Client: The target is a DUF4156 domain-containing protein: MRALIGLALVSVLLAGCSSKEDRAVESCSAEIARQFTDKTYEIDAADMRANVKPEGDDMLRVTSSITFDPGLPREVKQTFDCKVRVRDDAMEVISVQYIW

The starting design is a 94-residue minibinder: SLFRRVKEEFENFIYNFFRRFKRELLRLKAGGASKSELEKLFERFEKEMKRFFNRRMSELEESGELSQQELIELNILFIDIMSEMQEEMEKIIQ

Where do they meet?

Consultant: The binder's second and third helices lie against target strands, loops and a bit of helix. Binder Lys50, Phe53, Asn54, Asn75, Phe78, Ile79 and Met82 surround target Trp100, while the later turns of the third helix run past target Lys39, Pro73 and Arg74. All structures and binding effects here are computed; no binder has been made or tested. Each variant mutates the reference, meaning the best binder so far.

Client: Is Phe53Arg+Glu61Arg predicted to strengthen or weaken binding?

Consultant: It is predicted to weaken it greatly, leaving no reliable bound structure. On the second helix, Phe53 rests against target Trp100, while Glu61 only grazes target Gln97. A charge may suit the tryptophan's surroundings poorly, but this pair cannot separate the two effects.

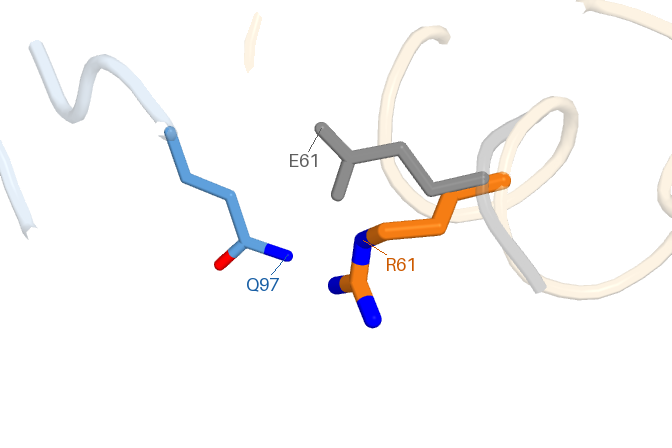
Glu61Arg near target Gln97, overlaid on the reference pose, with the old side chain gray, the new one orange and the target blue. Throughout, dashed lines are the polar contacts of just the one model drawn; only those that persist from model to model count as bonds in the text.

Client: Is Asn54Val+Asp80Trp expected to bind less well than the reference?

Consultant: Yes, far weaker binding is predicted, and the binder's placement becomes uncertain. Asn54 touches target Trp100 and hydrogen-bonds to its backbone; Asp80 forms a salt bridge with target Lys39. Valine's side chain cannot hydrogen-bond and tryptophan has no charge, so either could be responsible.

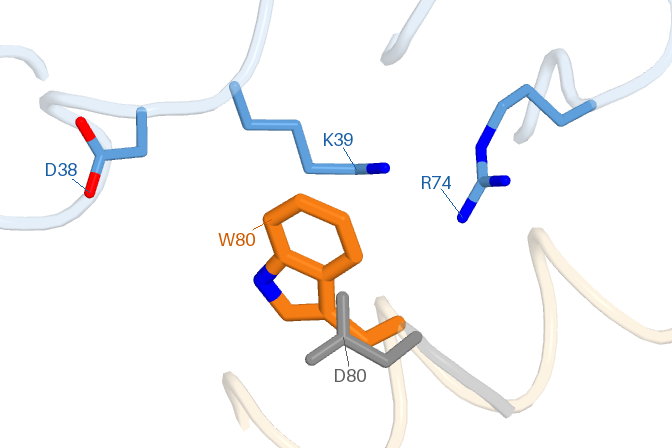
Asp80Trp with target Asp38, Lys39 and Arg74.

Client: Gain, loss or no change from Asn75Tyr+Met82Glu?

Consultant: A large predicted loss, with no dependable pose. On the third helix, Asn75 hydrogen-bonds to target Gln78 and Trp100, and Met82 lies against target Val76 and Trp100. Tyrosine may crowd the first site, and glutamate may bring charge into the greasy second one.

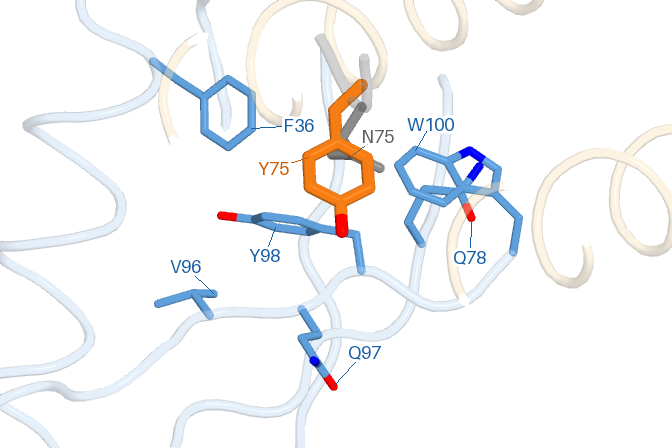
Asn75Tyr among target Phe36, Gln78, Tyr98 and Trp100.

Client: Does Ile72Ser hurt predicted binding?

Consultant: Yes, it is predicted to hurt badly. Ile72, early in the third helix, leans on target Gln35; with serine, the binder cannot be placed with confidence. The site probably needs more nonpolar bulk than serine offers.

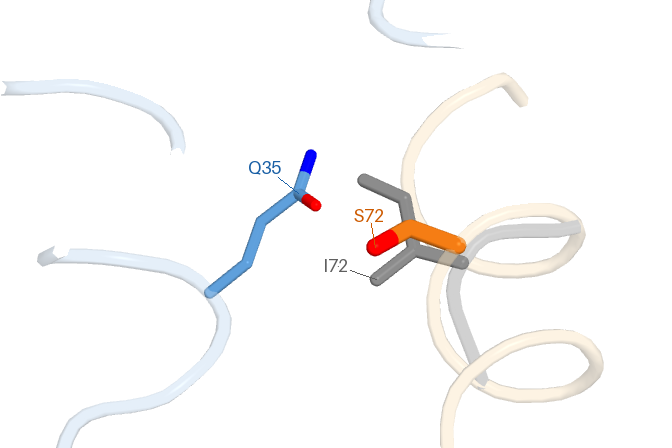
Ile72Ser beside target Gln35.

Client: Does Gln68Pro weaken or strengthen modelled binding?

Consultant: Neither; predicted binding is steady. Gln68, near the start of the third helix, only brushes target Ser95, and proline makes no lasting contact, so there seems little to lose. The starting design remains the reference.

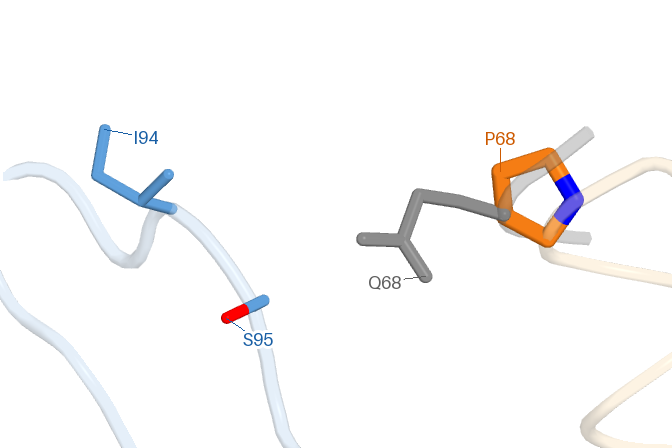
Gln68Pro near target Ile94 and Ser95.

Client: Is Ile79Leu+Ser83Gln predicted to strengthen or weaken binding?

Consultant: It is predicted to strengthen it greatly, making this the new reference. In the middle of the third helix, Leu79 keeps target Lys39, Phe68 and Trp100 as neighbours and trades Phe36 for Val76. Ser83 simply rests against target Arg74, whereas Gln83 hydrogen-bonds to its side chain and backbone and to target Asp69, and also meets Val76. Elsewhere, binder Gln68 settles against target Ser95 and binder Gln86 eases off Arg74. Glutamine's longer polar reach is an attractive explanation, though neither mutation is isolated.

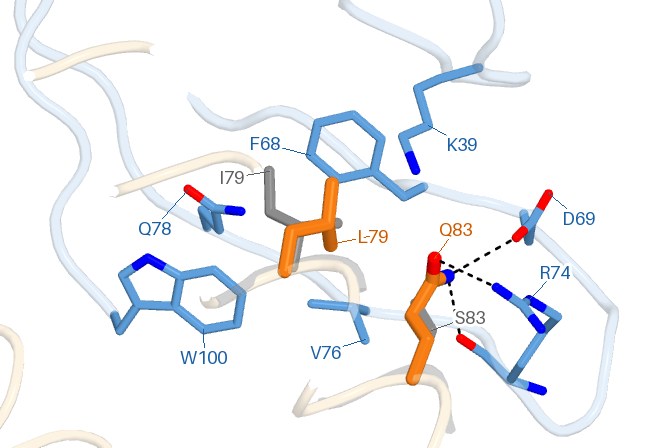
Ile79Leu+Ser83Gln with target Lys39, Phe68, Asp69, Arg74, Val76 and Trp100.

Client: Is Leu79Ala+Met82Glu expected to bind less well than the reference?

Consultant: Yes, much weaker binding is predicted, without a trustworthy pose. Leu79 fills the space among target Lys39, Phe68, Val76 and Trp100, and Met82 also covers Trp100. Alanine probably leaves a cavity, and burying glutamate is costly. Both variants with Met82Glu fare badly, but each carries another mutation.

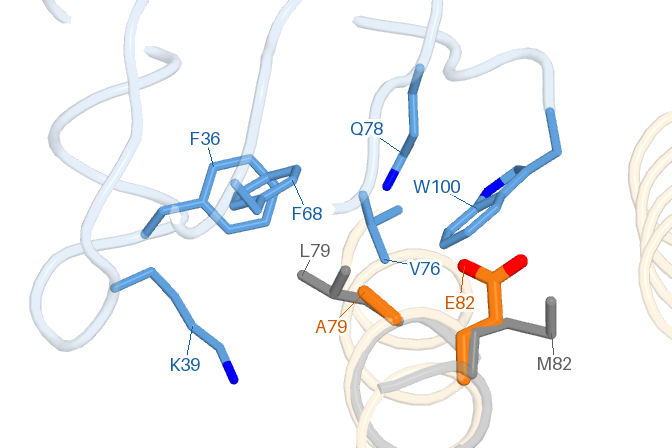
Leu79Ala+Met82Glu overlaid on the reference pose, with target Phe36, Lys39, Phe68, Val76 and Trp100.

Client: Gain, loss or no change from Asn75Lys?

Consultant: A large computed loss. Lysine still lies against target Tyr98, but exchanges asparagine's hydrogen bond to target Trp100 for one to the backbone of target Val96. Binder Glu61, Gln68 and Met82 also lose their packing. The site appears to suit a compact, neutral amide better than a long, charged chain.

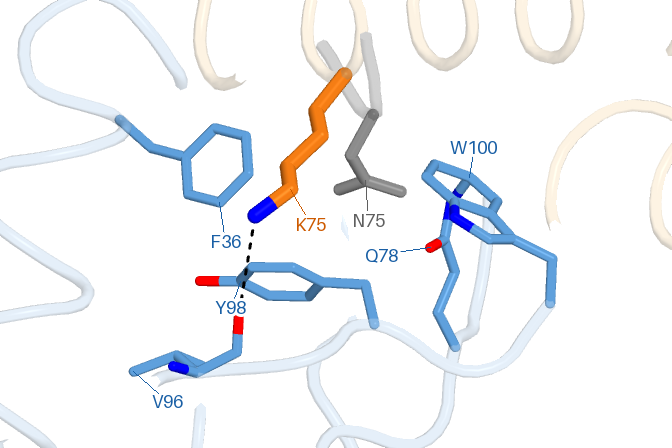
Asn75Lys among target Gln78, Val96, Tyr98 and Trp100.

Client: Does Asn54Lys+Glu90Ser hurt computed binding?

Consultant: Yes, predicted binding suffers. Lys54 hardly reaches target Trp100 and lacks asparagine's bond to its backbone. Ser90, near the end of the third helix, only skims target Pro73, where glutamate rests against it. Binder Gln86 regains target Arg74, but binder Glu61 and Gln68 lose packing, and Leu79 parts from target Lys39.

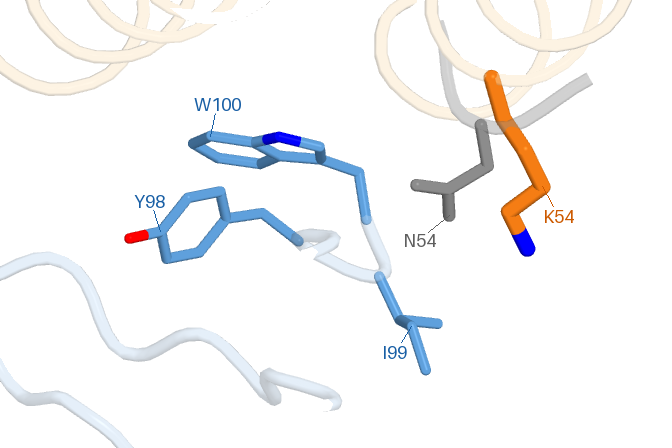
Asn54Lys beside target Tyr98, Ile99 and Trp100.

Client: Does Glu90Ser alone weaken or strengthen predicted binding?

Consultant: Neither; modelled binding holds steady. Contact with target Pro73 fades again, with some reshuffled packing elsewhere. That points to Asn54Lys as the likely cause of the previous loss.

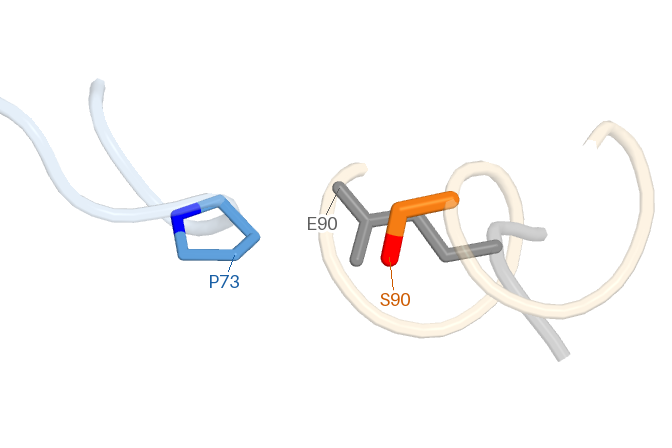
Glu90Ser beside target Pro73.

Client: Is Glu90Asp predicted to strengthen or weaken binding?

Consultant: Neither; predicted binding stays about the same. Aspartate keeps the charge but, being shorter, scarcely reaches target Pro73. That contact again looks dispensable, and neither mutation at position 90 is kept.

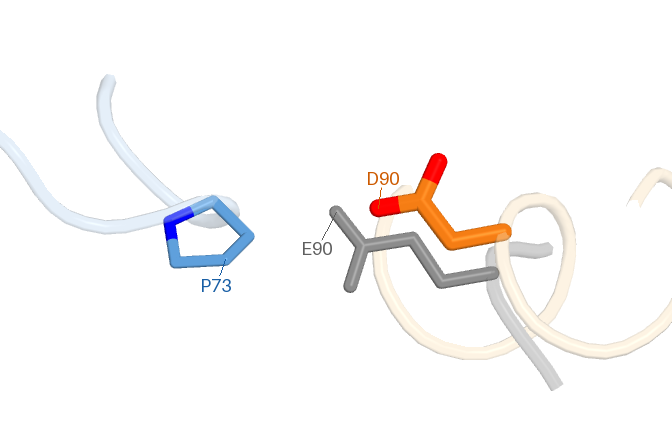
Glu90Asp beside target Pro73.

Client: Is Phe53Leu+Ile72Val expected to bind less well than the reference?

Consultant: No, better binding is predicted, and this becomes the reference. Leu53 still sits against target Trp100, and Val72 against target Gln35. Both are smaller yet remain nonpolar. The unchanged contacts do not explain the gain or show which mutation supplies it.

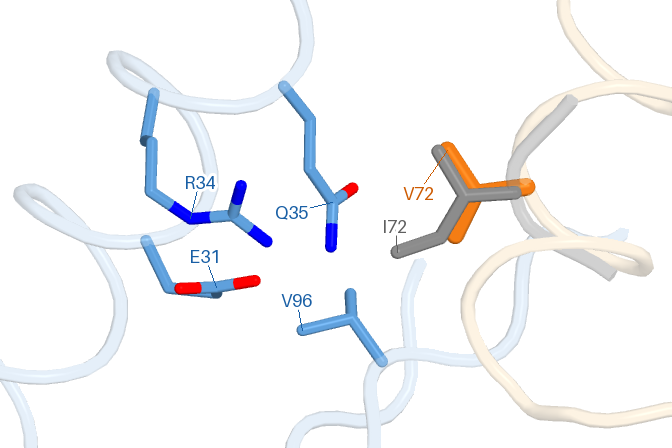
Ile72Val with target Glu31, Arg34, Gln35 and Val96.

Client: Gain, loss or no change from Phe78Asp?

Consultant: A large predicted loss, with the bound arrangement left in doubt. Phe78 lines the third helix's side of the pocket for target Trp100. Aspartate replaces a broad nonpolar surface with a small charged group, which probably spoils that pocket.

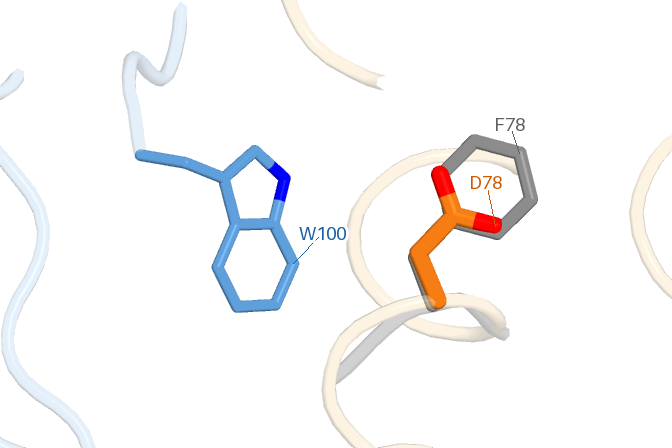
Phe78Asp overlaid on the reference pose, beside target Trp100.

Client: Does Leu79Lys+Asp80Met hurt predicted binding?

Consultant: Yes, modelled binding falls sharply, and the binder sits differently. Of leucine's target partners Lys39, Phe68 and Val76, Lys79 keeps only Val76. Met80 loses the salt bridge to target Lys39 and just grazes Arg74. Adding a positive charge while removing a negative one plausibly disfavors the patch around that lysine.

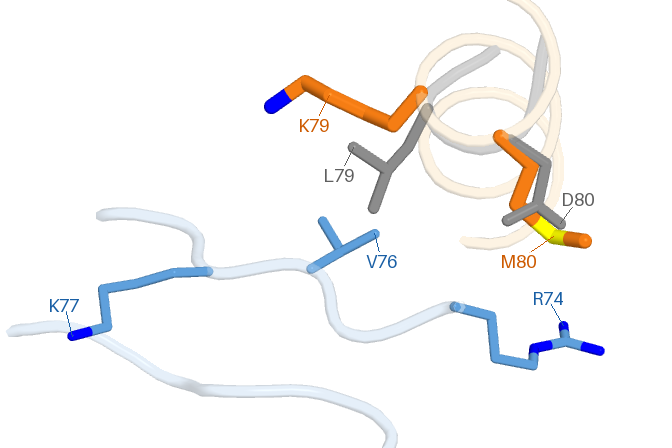
Leu79Lys+Asp80Met with target Arg74, Val76 and Lys77, the reference binder overlaid on the new pose.

Client: Does Leu53Gln weaken or strengthen modelled binding?

Consultant: It greatly weakens predicted binding, and no convincing complex emerges. Leu53 lies against target Trp100. Glutamine is similar in size but polar, suggesting that this position depends on being hydrophobic.

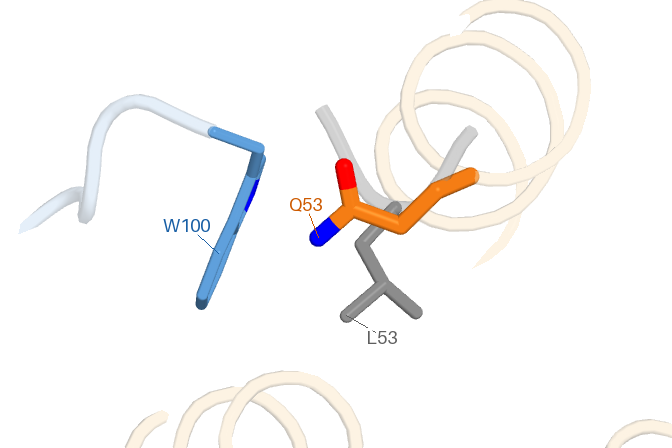
Leu53Gln beside target Trp100.

Client: Is Gln86Asn predicted to strengthen or weaken binding?

Consultant: It is predicted to strengthen it, so it joins the reference. Gln86, late in the third helix, only brushes the target loop of Pro73, Arg74 and Glu75. Asn86 nestles against Arg74 and hydrogen-bonds to the Glu75 backbone, while binder Gln83 gains a hydrogen bond to target Lys39. The shorter amide seems to match the distance to the loop better.

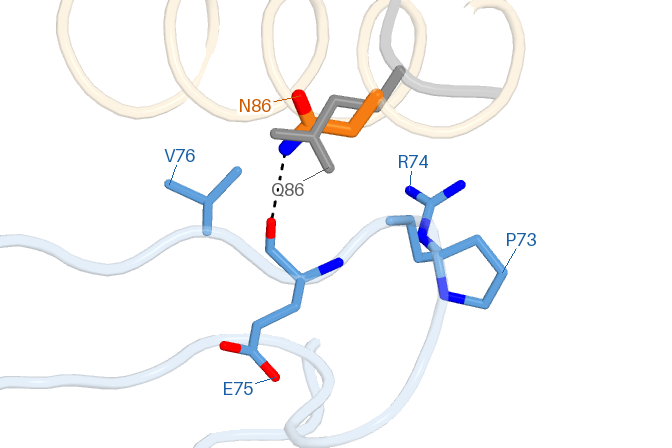
Gln86Asn with target Pro73, Arg74, Glu75 and Val76.

Client: Is the Glu61Met variant expected to bind less well than the reference?

Consultant: No, comparable binding is predicted, and the reference stays. Either side chain rests on target Gln97, so the contact apparently does not need a charge.

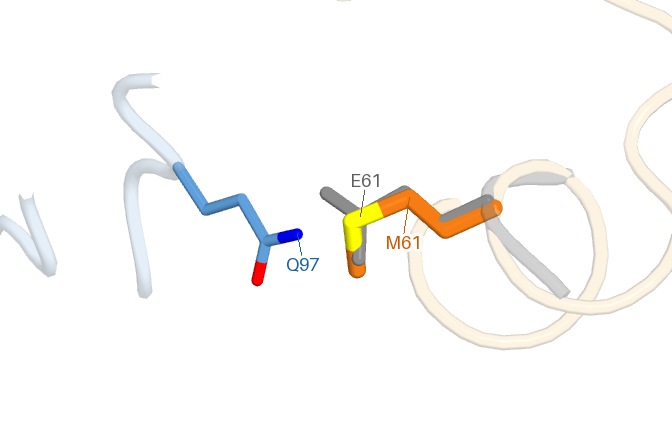
Glu61Met beside target Gln97.

Client: Gain, loss or no change from Leu53Phe+Glu87Gln?

Consultant: A predicted loss. The restored Phe53 still meets target Trp100, but Gln87 offers target Arg74 just a hydrogen bond in place of glutamate's packing and salt bridge. Binder Gln83 loses its bond to target Lys39, while binder Leu79 regains Trp100. The missing charge, the bulkier ring or both could be responsible.

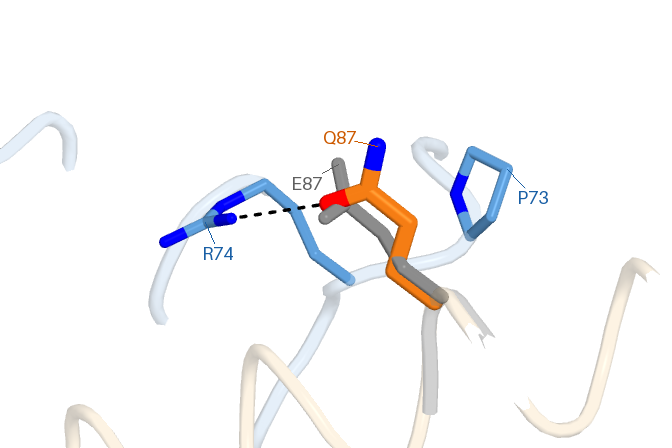
Glu87Gln with target Pro73 and Arg74.

Client: Does Glu61Arg+Glu84Asp weaken or strengthen predicted binding?

Consultant: Neither; computed binding is steady, and the pair is not kept. Arg61 still lies against target Gln97. Glu84 has no lasting target contact, whereas Asp84 forms a salt bridge with target Arg74; binder Gln83 loses a hydrogen bond to that arginine, perhaps cancelling the benefit. Tolerance of Arg61 here suggests that Phe53Arg drives the loss in the first variant.

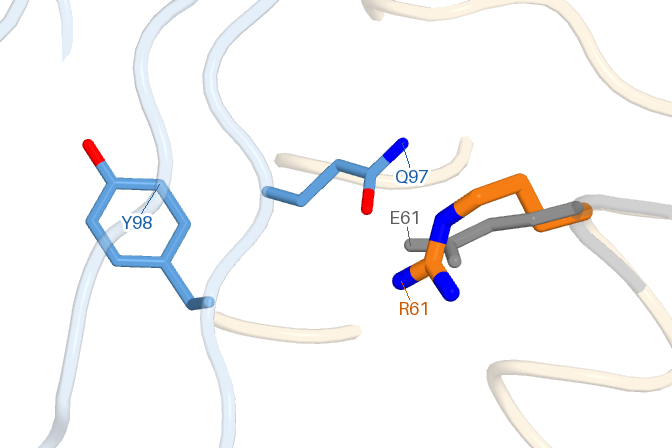
Glu61Arg with target Gln97 and Tyr98.

Client: Which design comes out best overall?

Consultant: The one carrying Phe53Leu+Ile72Val+Ile79Leu+Ser83Gln+Gln86Asn. It is predicted to bind far better than the start, with a confidently modelled interface.

Its sequence is: SLFRRVKEEFENFIYNFFRRFKRELLRLKAGGASKSELEKLFERFEKEMKRFLNRRMSELEESGELSQQELVELNILFLDIMQEMNEEMEKIIQ

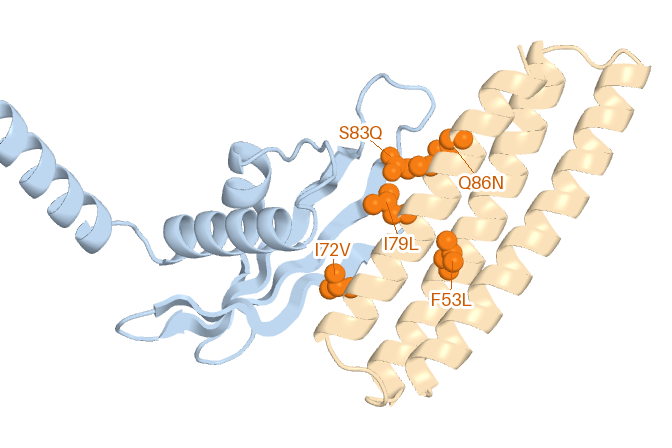
The whole final complex, with the target pale blue, the binder pale orange and the side chains that differ from the start as orange spheres.

Client: What does this target want from a binder?

Consultant: The predictions favor a hydrophobic pocket around target Trp100, lined by binder Leu53, Phe78 and Met82, with Leu79 alongside covering target Phe68 and Val76. They favor compact amides at binder positions 54 and 75 to hydrogen-bond to that tryptophan, and a nonpolar side chain such as valine at 72 against target Gln35.

Further along, they favor polar groups of suitable length: binder Gln83 reaching target Lys39, Asp69 and Arg74, and binder Asn86 reaching the backbone of target Glu75. Binder Asp80 and Glu87 look worth keeping opposite target Lys39 and Arg74. The evidence for positions 54, 79, 80, 82, 83 and 87 comes from paired mutations, so it is less direct.

Binder positions 61, 68, 84 and 90 tolerate the replacements tried, without predicted gain. The predictions argue against polar or charged groups in the hydrophobic pocket, serine at 72, long or bulky replacements for Asn75, and giving up the hydrogen bond from Asn54 to the target's backbone.